# Substitutions in a minibinder against a dehydroascorbate reductase

The starting design is a three-helix, 63-residue minibinder set against a glutathione-dependent dehydroascorbate reductase from Actinomycetota, mainly through its third helix.

Target: MTLTLYDAPRCPYCARVRIVLAEKAVEYEVVEIDLADRPAWIYEKNPTGRVPVLEEDGWVLPESAVIMEYLEERYPEPPLLPADPADRARARLAIFRHDELASAYYALRRGEEGARERLDAELARLDAVLAGRPWLGGREYGLADIAYVPWLLRTRDQLGVSLERFPALSDWLERLLERPAVAAEAAVVASL

Starting design: GYENLTKEEARELVEILVDKAFEYREAGDQKGLDATIKIVTKLYKIHELPKSELEDIAEEFYG

Predicted complex (target, then binder):
């Protein structure tokens, strides 16, 4: 069996996949892509040239959210989605909504006017959700949390945005950091 | 050639090209996007602009 991740350490979408693979204790090979000097053959793996791409025995799969769902089905233990259908749907909606956080994050990193206010609004929204439940997907840690945590680590540790104003979100991040899979990603962010 | 630009002129061109890269991405024009980022990369290398800035740009489009 050959499972390969086409990966870039700085890529937060790749971080999602690395976390899932670690949580499921799956062994895999890494092919590191230099995003600033990408090899032409990357387009054989993904028409857009983007990472992450997962490859299993010659079959390629792009799109981090799709890869996470695939890994959940392929390696069902430990479960990263809830059993209840409504709770599963809620987790998937949270993953879908992640674009709004990512957009605000990148706007701030680019220095766009109003980006900090947009980011603060998304952080406040997440804080309000987490005031009412322990994890973004509900009662248990899972894919929704994994979808968001790479950006929260970067928001705090790369952009220097304090999370002190958002106590439930801050507590959520500290609980996530107790997990070895997430702690490893914090170390990656610190080395960027 | 690009080597004849000043550092400030190169930074101004990068800003224009990054805006253009976003337009190509929105339009689904992968060839235009790739060609544009290739020029941005060249400007960074020729003018010794900060590599971390180039890595952020590349990550946003390809990460």
């Amino acid at each position: 069996m050959t499972l390969t991740l086409y990966d870039a350490p700085r890529c937060p979408y790749c971080a999602r996949v690395r976390i899932v693979l670690a949580e499921k204790a799956v062994e895999y090979e890494v092919v590191e892509i230099d995003l600033a000097d990408r090899p032409a053959w990357i387009y054989e793996k993904n028409p857009t040239g983007r990472v992450p791409v997962l490859e299993e025995d010659g079959w390629v799969l792009p799109e981090s959210a799709v890869i996470m769902e695939y890994l959940e089905e392929r390696y069902p233990e430990p479960p990263l989605l809830p059993a209840d259908p409504a709770d599963r749907a809620r987790a998937r909606l949270a993953i879908f909504r992640h674009d709004e956080l990512a957009s605000a994050y990148y706007a701030l990193r680019r220095g766009e006017e109003g980006a900090r206010e947009r980011l603060d609004a998304e952080l406040a929204r997440l804080d309000a959700v987490l005031a009412g439940r322990p994890w973004l997907g509900g009662r248990e840690y899972g894919l929704a949390d994994i979808a968001y945590v790479p950006w929260l680590l970067r928001t705090r540790d790369q952009l220097g945005v304090s999370l002190e104003r958002f106590p439930a979100l801050s507590d959520w991040l500290e609980r996530l950091l107790e997990r070895p899979a997430v702690a490893a990603e914090a170390a990656v962010v610190a080395s960027l | 050639g690009y080597e004849n630009l000043t550092k400030e002129e190169a930074r101004e061109l990068v800003e224009i090209l990054v805006d253009k890269a976003f337009e190509y991405r929105e339009a689904g024009d992968q060839k235009g996007l790739d060609a544009t980022i290739k020029i941005v990369t060249k400007l960074y290398k020729i003018h010794e602009l900060p590599k971390s800035e180039l890595e952020d740009i590349a990550e946003e489009f390809y990460g």

All structures and effects described here are computed predictions, unverified by measurement.

In the binder's helix 3, E55, D56, E59 and E60 pair with arginines among target R10, R109 and R110, while L54 and A58 rest on the loop carrying target L35 and A36. Binder Y62 reaches target R38 and V51. From helix 2, binder Q30 meets target T48, and binder D34 meets target R38 and Y43. From helix 1, binder F22 lies against target R110, and binder R25 sits near target R50.

Each mutant is compared with the parent sequence, the best design up to that point. Residues belong to the binder unless marked as the target's.

## D34L/G63E

Can I order D34L/G63E without worrying about losing binding? No, predicted binding drops sharply, and the mutant has no reliable placement. Leucine cannot reproduce D34's salt bridge to target R38 or hydrogen bond to target Y43. Glutamate adds bulk and charge where the terminal G63 bonds to target R50 through its backbone. Either could be responsible.

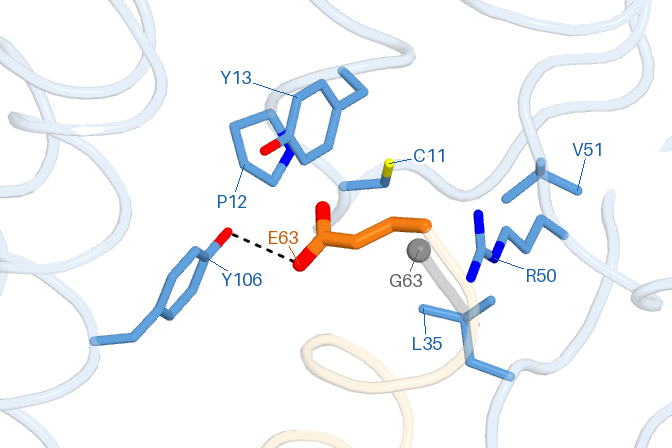
G63E near target C11, Y13 and R50, with old side chains gray, new ones orange and target residues blue. Only one of the repeated predictions is pictured each time, with dashes for its possible hydrogen bonds; the text follows the consensus of the predictions, so the two can differ.

## E60M/G63Q

Tighter or looser binding after E60M/G63Q? Looser, by prediction. M60 still touches target R110 but loses the salt bridge, along with contact to target Y106. Q63 trades the backbone bond to target R50 for packing on target C11, P12 and Y13 and a hydrogen bond to target Y106. These gains apparently fail to cover the losses.

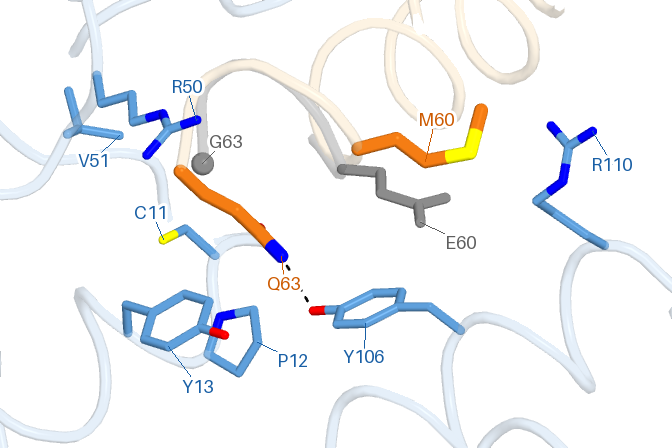
G63Q and E60M with target Y13, R50, Y106 and R110.

## A58Y/F61Y

If A58Y/F61Y were adopted, would it be worth keeping for binding purposes? No, modelled binding declines. Y58 covers target L35 and A36 as alanine does, but L54 loses target A36 and Y62 loses its hydrogen bond to target R38. Y61 only grazes target R50, without F61's backbone bond. The larger ring at 58 may displace its neighbors.

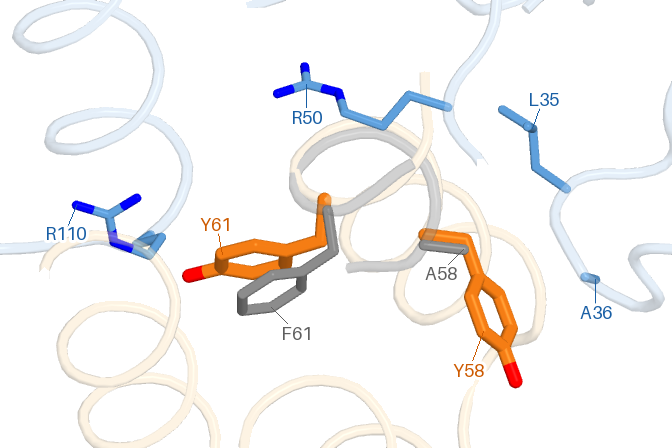
A58Y and F61Y with target L35, A36, R50 and R110.

## F22M/E55I

Can I order F22M/E55I without worrying about losing binding? Yes, binding is expected to hold steady, though the parent stays. M22 takes over the packing on target R110. I55 gives up the salt bridge to target R10 but extends onto target L35 and A36. New packing, and a K51 salt bridge to target D34, may offset this loss and the broken bridges from binder D34 to target R38 and binder D56 to target R109.

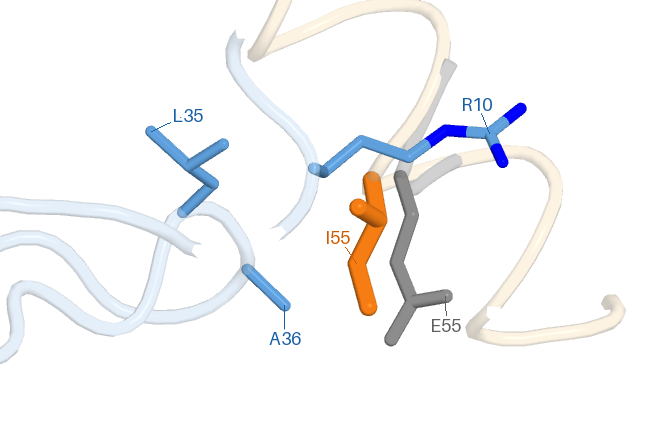
E55I with target R10, L35 and A36.

## K7E/R25Y

Tighter or looser binding after K7E/R25Y? Neither, really, in the prediction, so the parent stays. Position 7 has no lasting target contact either way. Y25 replaces a positive charge beside target R50 with a hydrogen bond to it. That looks favorable, but E55 now sits near the like-charged target D34, which may cancel some benefit.

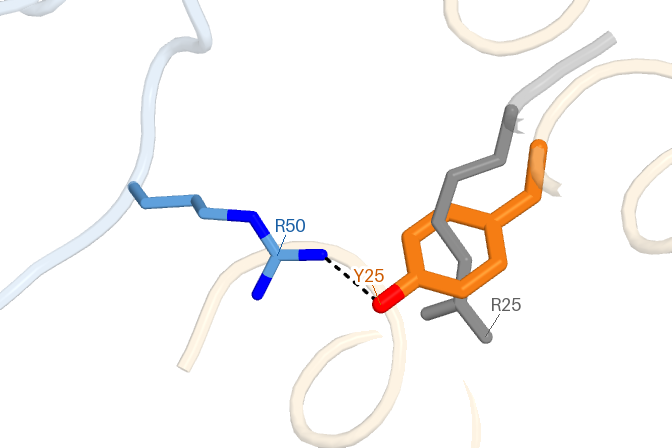
R25Y with target R50.

## D34P/E59P

If D34P/E59P were adopted, would it be worth keeping for binding purposes? No, predicted binding falls steeply, with no dependable pose. Proline lacks the backbone NH that a helix needs, and here it enters both helix 2 and helix 3. It also removes the acids that pair with target R38 and R109, so fold and interface may both suffer.

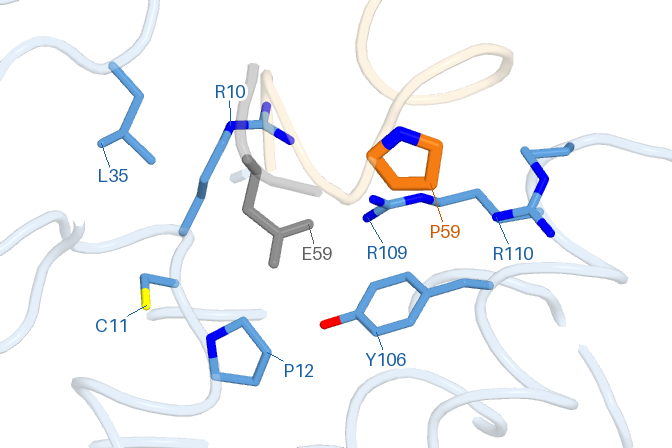
E59P laid onto the parent's pose, with target R10, P12, Y106 and R109.

## D56N/A58V

Can I order D56N/A58V without worrying about losing binding? Yes, modelled binding is about level, and the parent stays. N56 cannot form salt bridges, but it hydrogen-bonds to target R10 and keeps the packing and backbone bond to target R109. V58 still rests on target L35 and A36. Shape and hydrogen bonding may matter more than charge at 56.

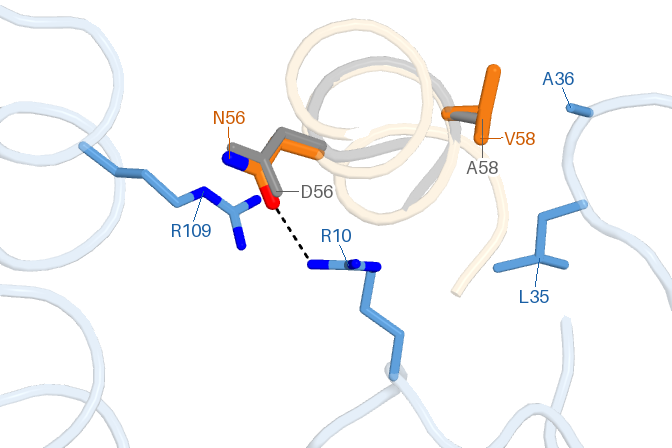
D56N and A58V with target R10, L35, A36 and R109.

## A58Y/Y62D

Tighter or looser binding after A58Y/Y62D? Much looser, as computed. Y58 spreads to target R38, and D62 forms a salt bridge with that arginine. However, Y62's backbone-to-backbone bond with target V51 goes, as do Q30's bond to target T48 and D34's bridge to target R38. The milder drop with A58Y/F61Y suggests that losing Y62 adds to the damage.

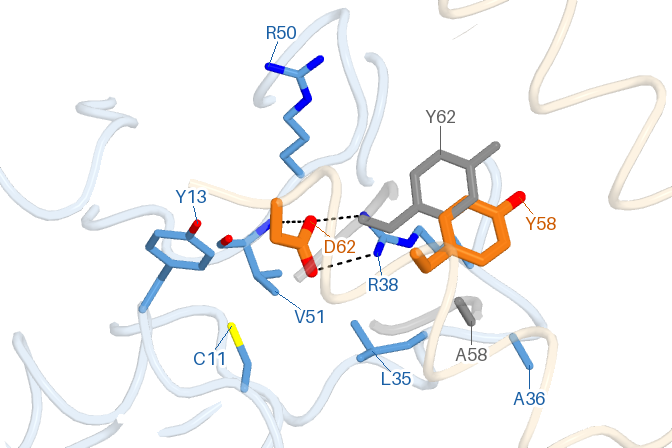
Y62D and A58Y with target L35, A36, R38 and V51.

## E9Q/T41V

If E9Q/T41V were adopted, would it be worth keeping for binding purposes? Yes, predicted binding improves, and this mutant becomes the parent sequence. Position 9 in helix 1 makes no steady target contact, and position 41 in helix 2 only brushes target A36, before and after. The contacts do not explain the gain.

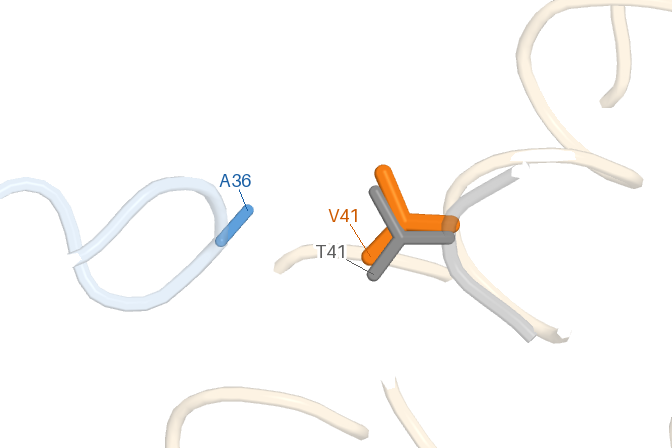
T41V with target A36.

## R25E/E55D

Can I order R25E/E55D without worrying about losing binding? Yes, binding is predicted to improve, and both substitutions join the parent sequence. E25 turns repulsion from target R50 into a salt bridge. The shorter D55 keeps its bridge to target R10, although it lies near target D34. E59 also gains packing on target Y106, and Y62 on target L35. The charge reversal is a plausible cause, but it is not tested alone.

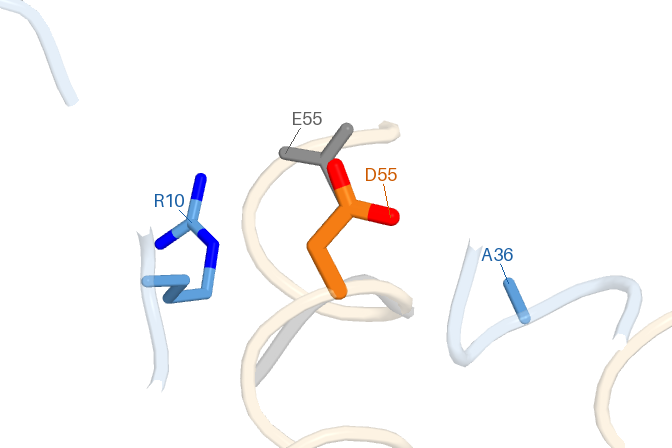
E55D with target R10 and A36.

## D56E/E60M

Tighter or looser binding after D56E/E60M? The prediction is looser. The longer E56 still pairs with target R10 but loses its salt bridge and packing with target R109. M60 lies on target Y106 and R109, giving up the bridge to target R110 and a backbone bond to target R50. Both E60M mutants decline, which points toward an acid at 60.

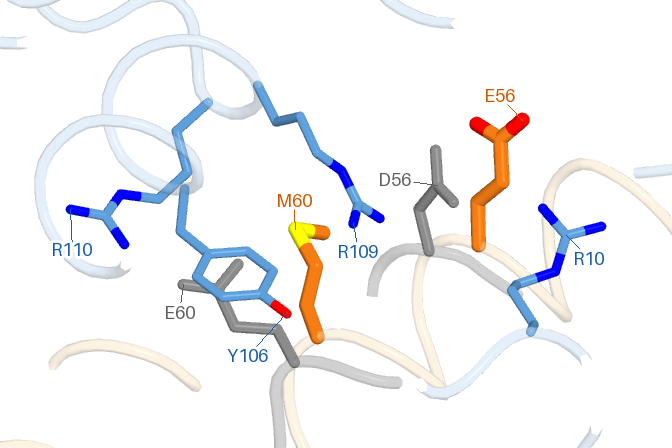
E60M and D56E with target R10, Y106, R109 and R110.

## D56V/Y62K

If D56V/Y62K were adopted, would it be worth keeping for binding purposes? No, computed binding declines severely, and no trustworthy pose emerges. Valine offers no side-chain hydrogen bond to target R10 or R109. Lysine replaces a ring that fits against target L35 and R38, and brings positive charge toward an arginine-rich surface. Their shares of the loss cannot be separated.

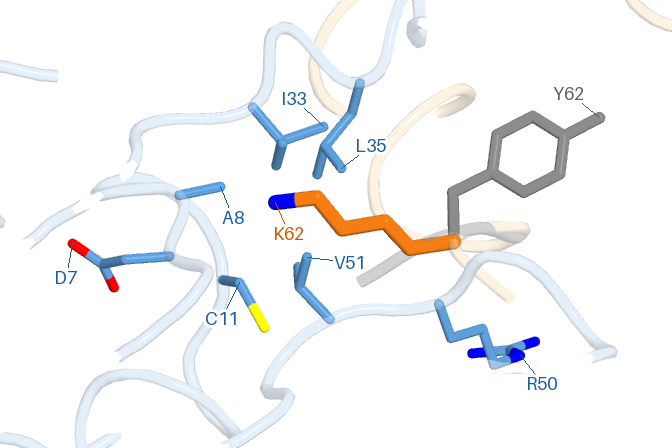
Y62K laid onto the parent's pose, with target L35, R50 and V51.

## I16E/D55E

Can I order I16E/D55E without worrying about losing binding? Yes, predicted binding barely moves, and the parent stays. Position 16 has no regular contact with the target, and the restored E55 pairs with target R10 just as D55 does. Either acid seems to serve, which hints that R25E supplies the earlier gain.

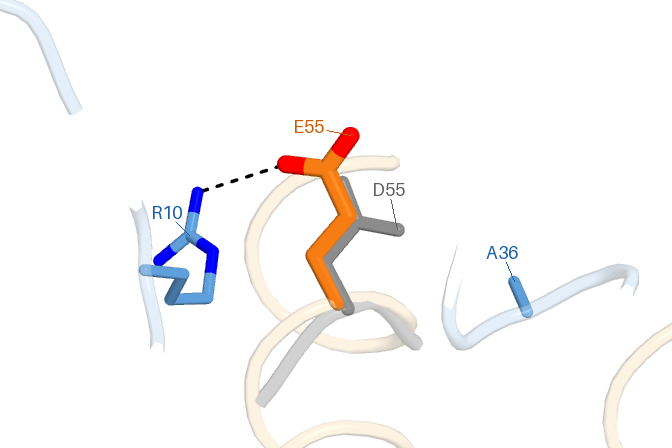
D55E with target R10 and A36.

## D56P/A58G

Tighter or looser binding after D56P/A58G? Far looser in the model, which cannot place the mutant with confidence. Proline removes the acid between target R10 and R109, and glycine removes the methyl resting on target L35 and A36. Both residues also tend to destabilize helices, so helix 3 may lose its shape.

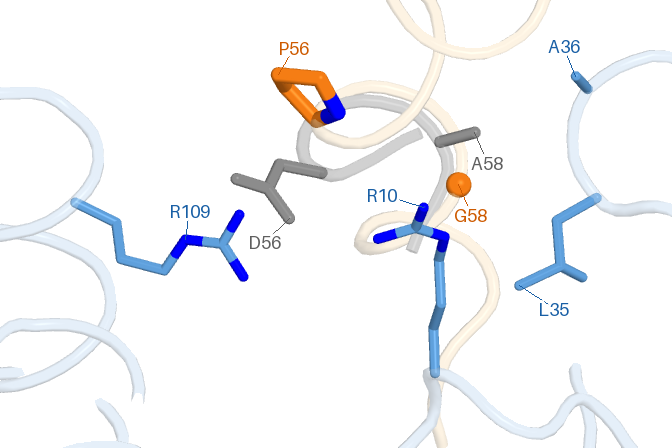
D56P and A58G with target R10, L35, A36 and R109.

## D34R/D55V

If D34R/D55V were adopted, would it be worth keeping for binding purposes? No, predicted binding declines heavily. R34 merely leans on target Y43, losing the hydrogen bond there and the bridge to target R38, which it would be expected to repel. V55 touches target R10 and L35 without a salt bridge, and Q30 loses its bond to target T48. Since isoleucine is tolerated at 55 in F22M/E55I, D34R is the likelier cause.

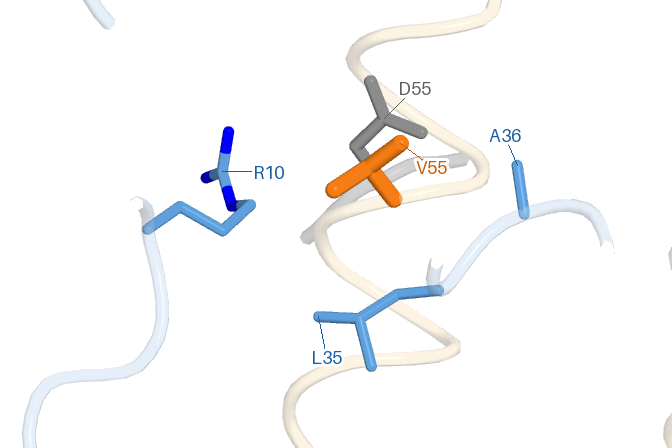
D55V with target R10, L35 and A36.

## Q30W/E59T

Can I order Q30W/E59T without worrying about losing binding? No, binding is expected to drop. W30 still touches target T48 but no longer hydrogen-bonds to its backbone. T59 keeps contact with target R10, C11 and L35, yet loses the hydrogen bond to target Y106 and the bridge to target R109. Threonine is probably too short to span this site, though either substitution could contribute.

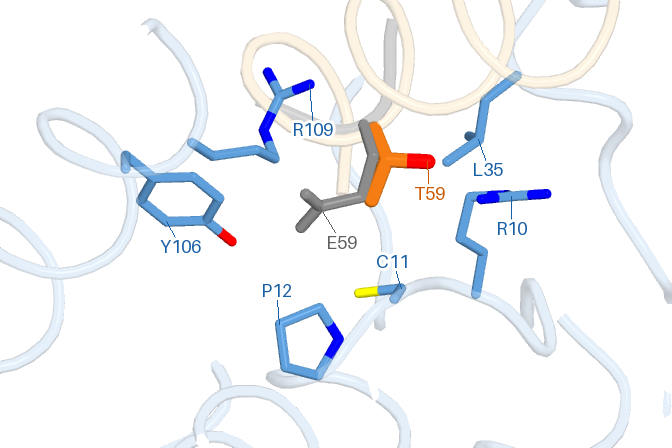
E59T with target R10, C11, L35, Y106 and R109.

## A27S/E48N

Tighter or looser binding after A27S/E48N? Neither, as modelled, so the parent stays. Position 27 in helix 1 and position 48 in a loop have no persistent target contacts before or after, which fits the unchanged result.

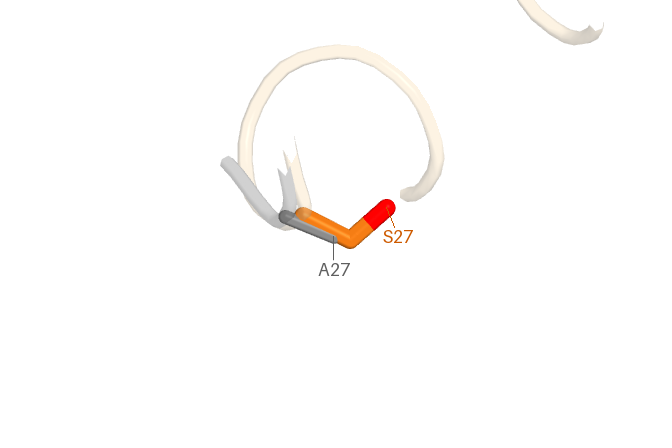
A27S, with no target residue close enough to be drawn.

## D55M/G63S

If D55M/G63S were adopted, would it be worth keeping for binding purposes? No, predicted binding declines. M55 lies against target R10 and A36 without a salt bridge. S63 keeps the backbone bond to target R50 and now touches target C11. Meanwhile E59 pairs with target R10 but loses target C11, L35 and Y106. Its displacement, by either substitution, may explain the decline.

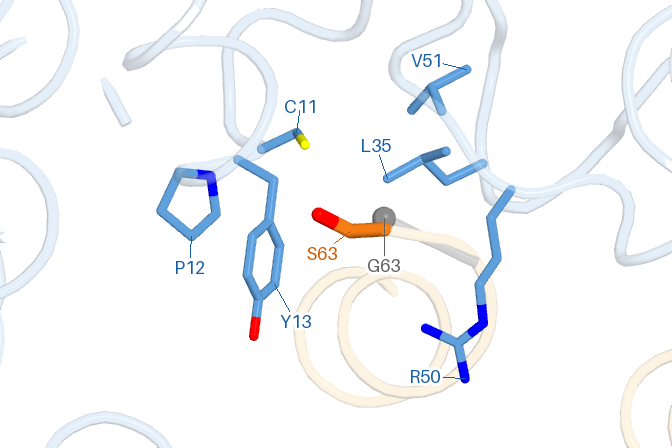
G63S with target C11, P12, Y13 and R50.

## The resulting design

The best design carries E9Q/R25E/T41V/E55D. Its predicted binding is far better than the starting design's, and its interface is modelled with confidence.

Final sequence: GYENLTKEQARELVEILVDKAFEYEEAGDQKGLDATIKIVVKLYKIHELPKSELDDIAEEFYG

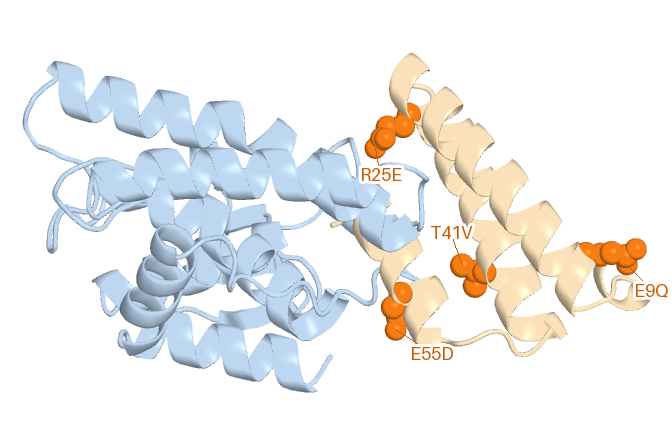
The final complex, with the target pale blue, the binder pale orange and side chains that differ from the start as orange spheres.

## What this target wants from a binder

The predictions favor acids facing the target's arginines: E25 at target R50, D34 at target R38, E59 at target R109 and E60 at target R110. Position 55 takes either acid beside target R10, and isoleucine can be tolerated. Position 56 suits a short polar side chain, aspartate or asparagine.

They also favor a close fit: alanine or valine at 58 against target L35 and A36, tyrosine at 62 against target L35 and R38, glutamine at 30 bonding to target T48, and phenylalanine or methionine at 22 on target R110. Every mutant that adds a side chain to G63 fares worse. Q9 and V41 are favored together, for reasons the contacts leave open.

The predictions argue against proline or glycine within the contacting helices, tyrosine at 58, methionine at 60, and positive charge at 34 or 62. Because every mutant pairs two substitutions, these preferences for single positions remain inferences.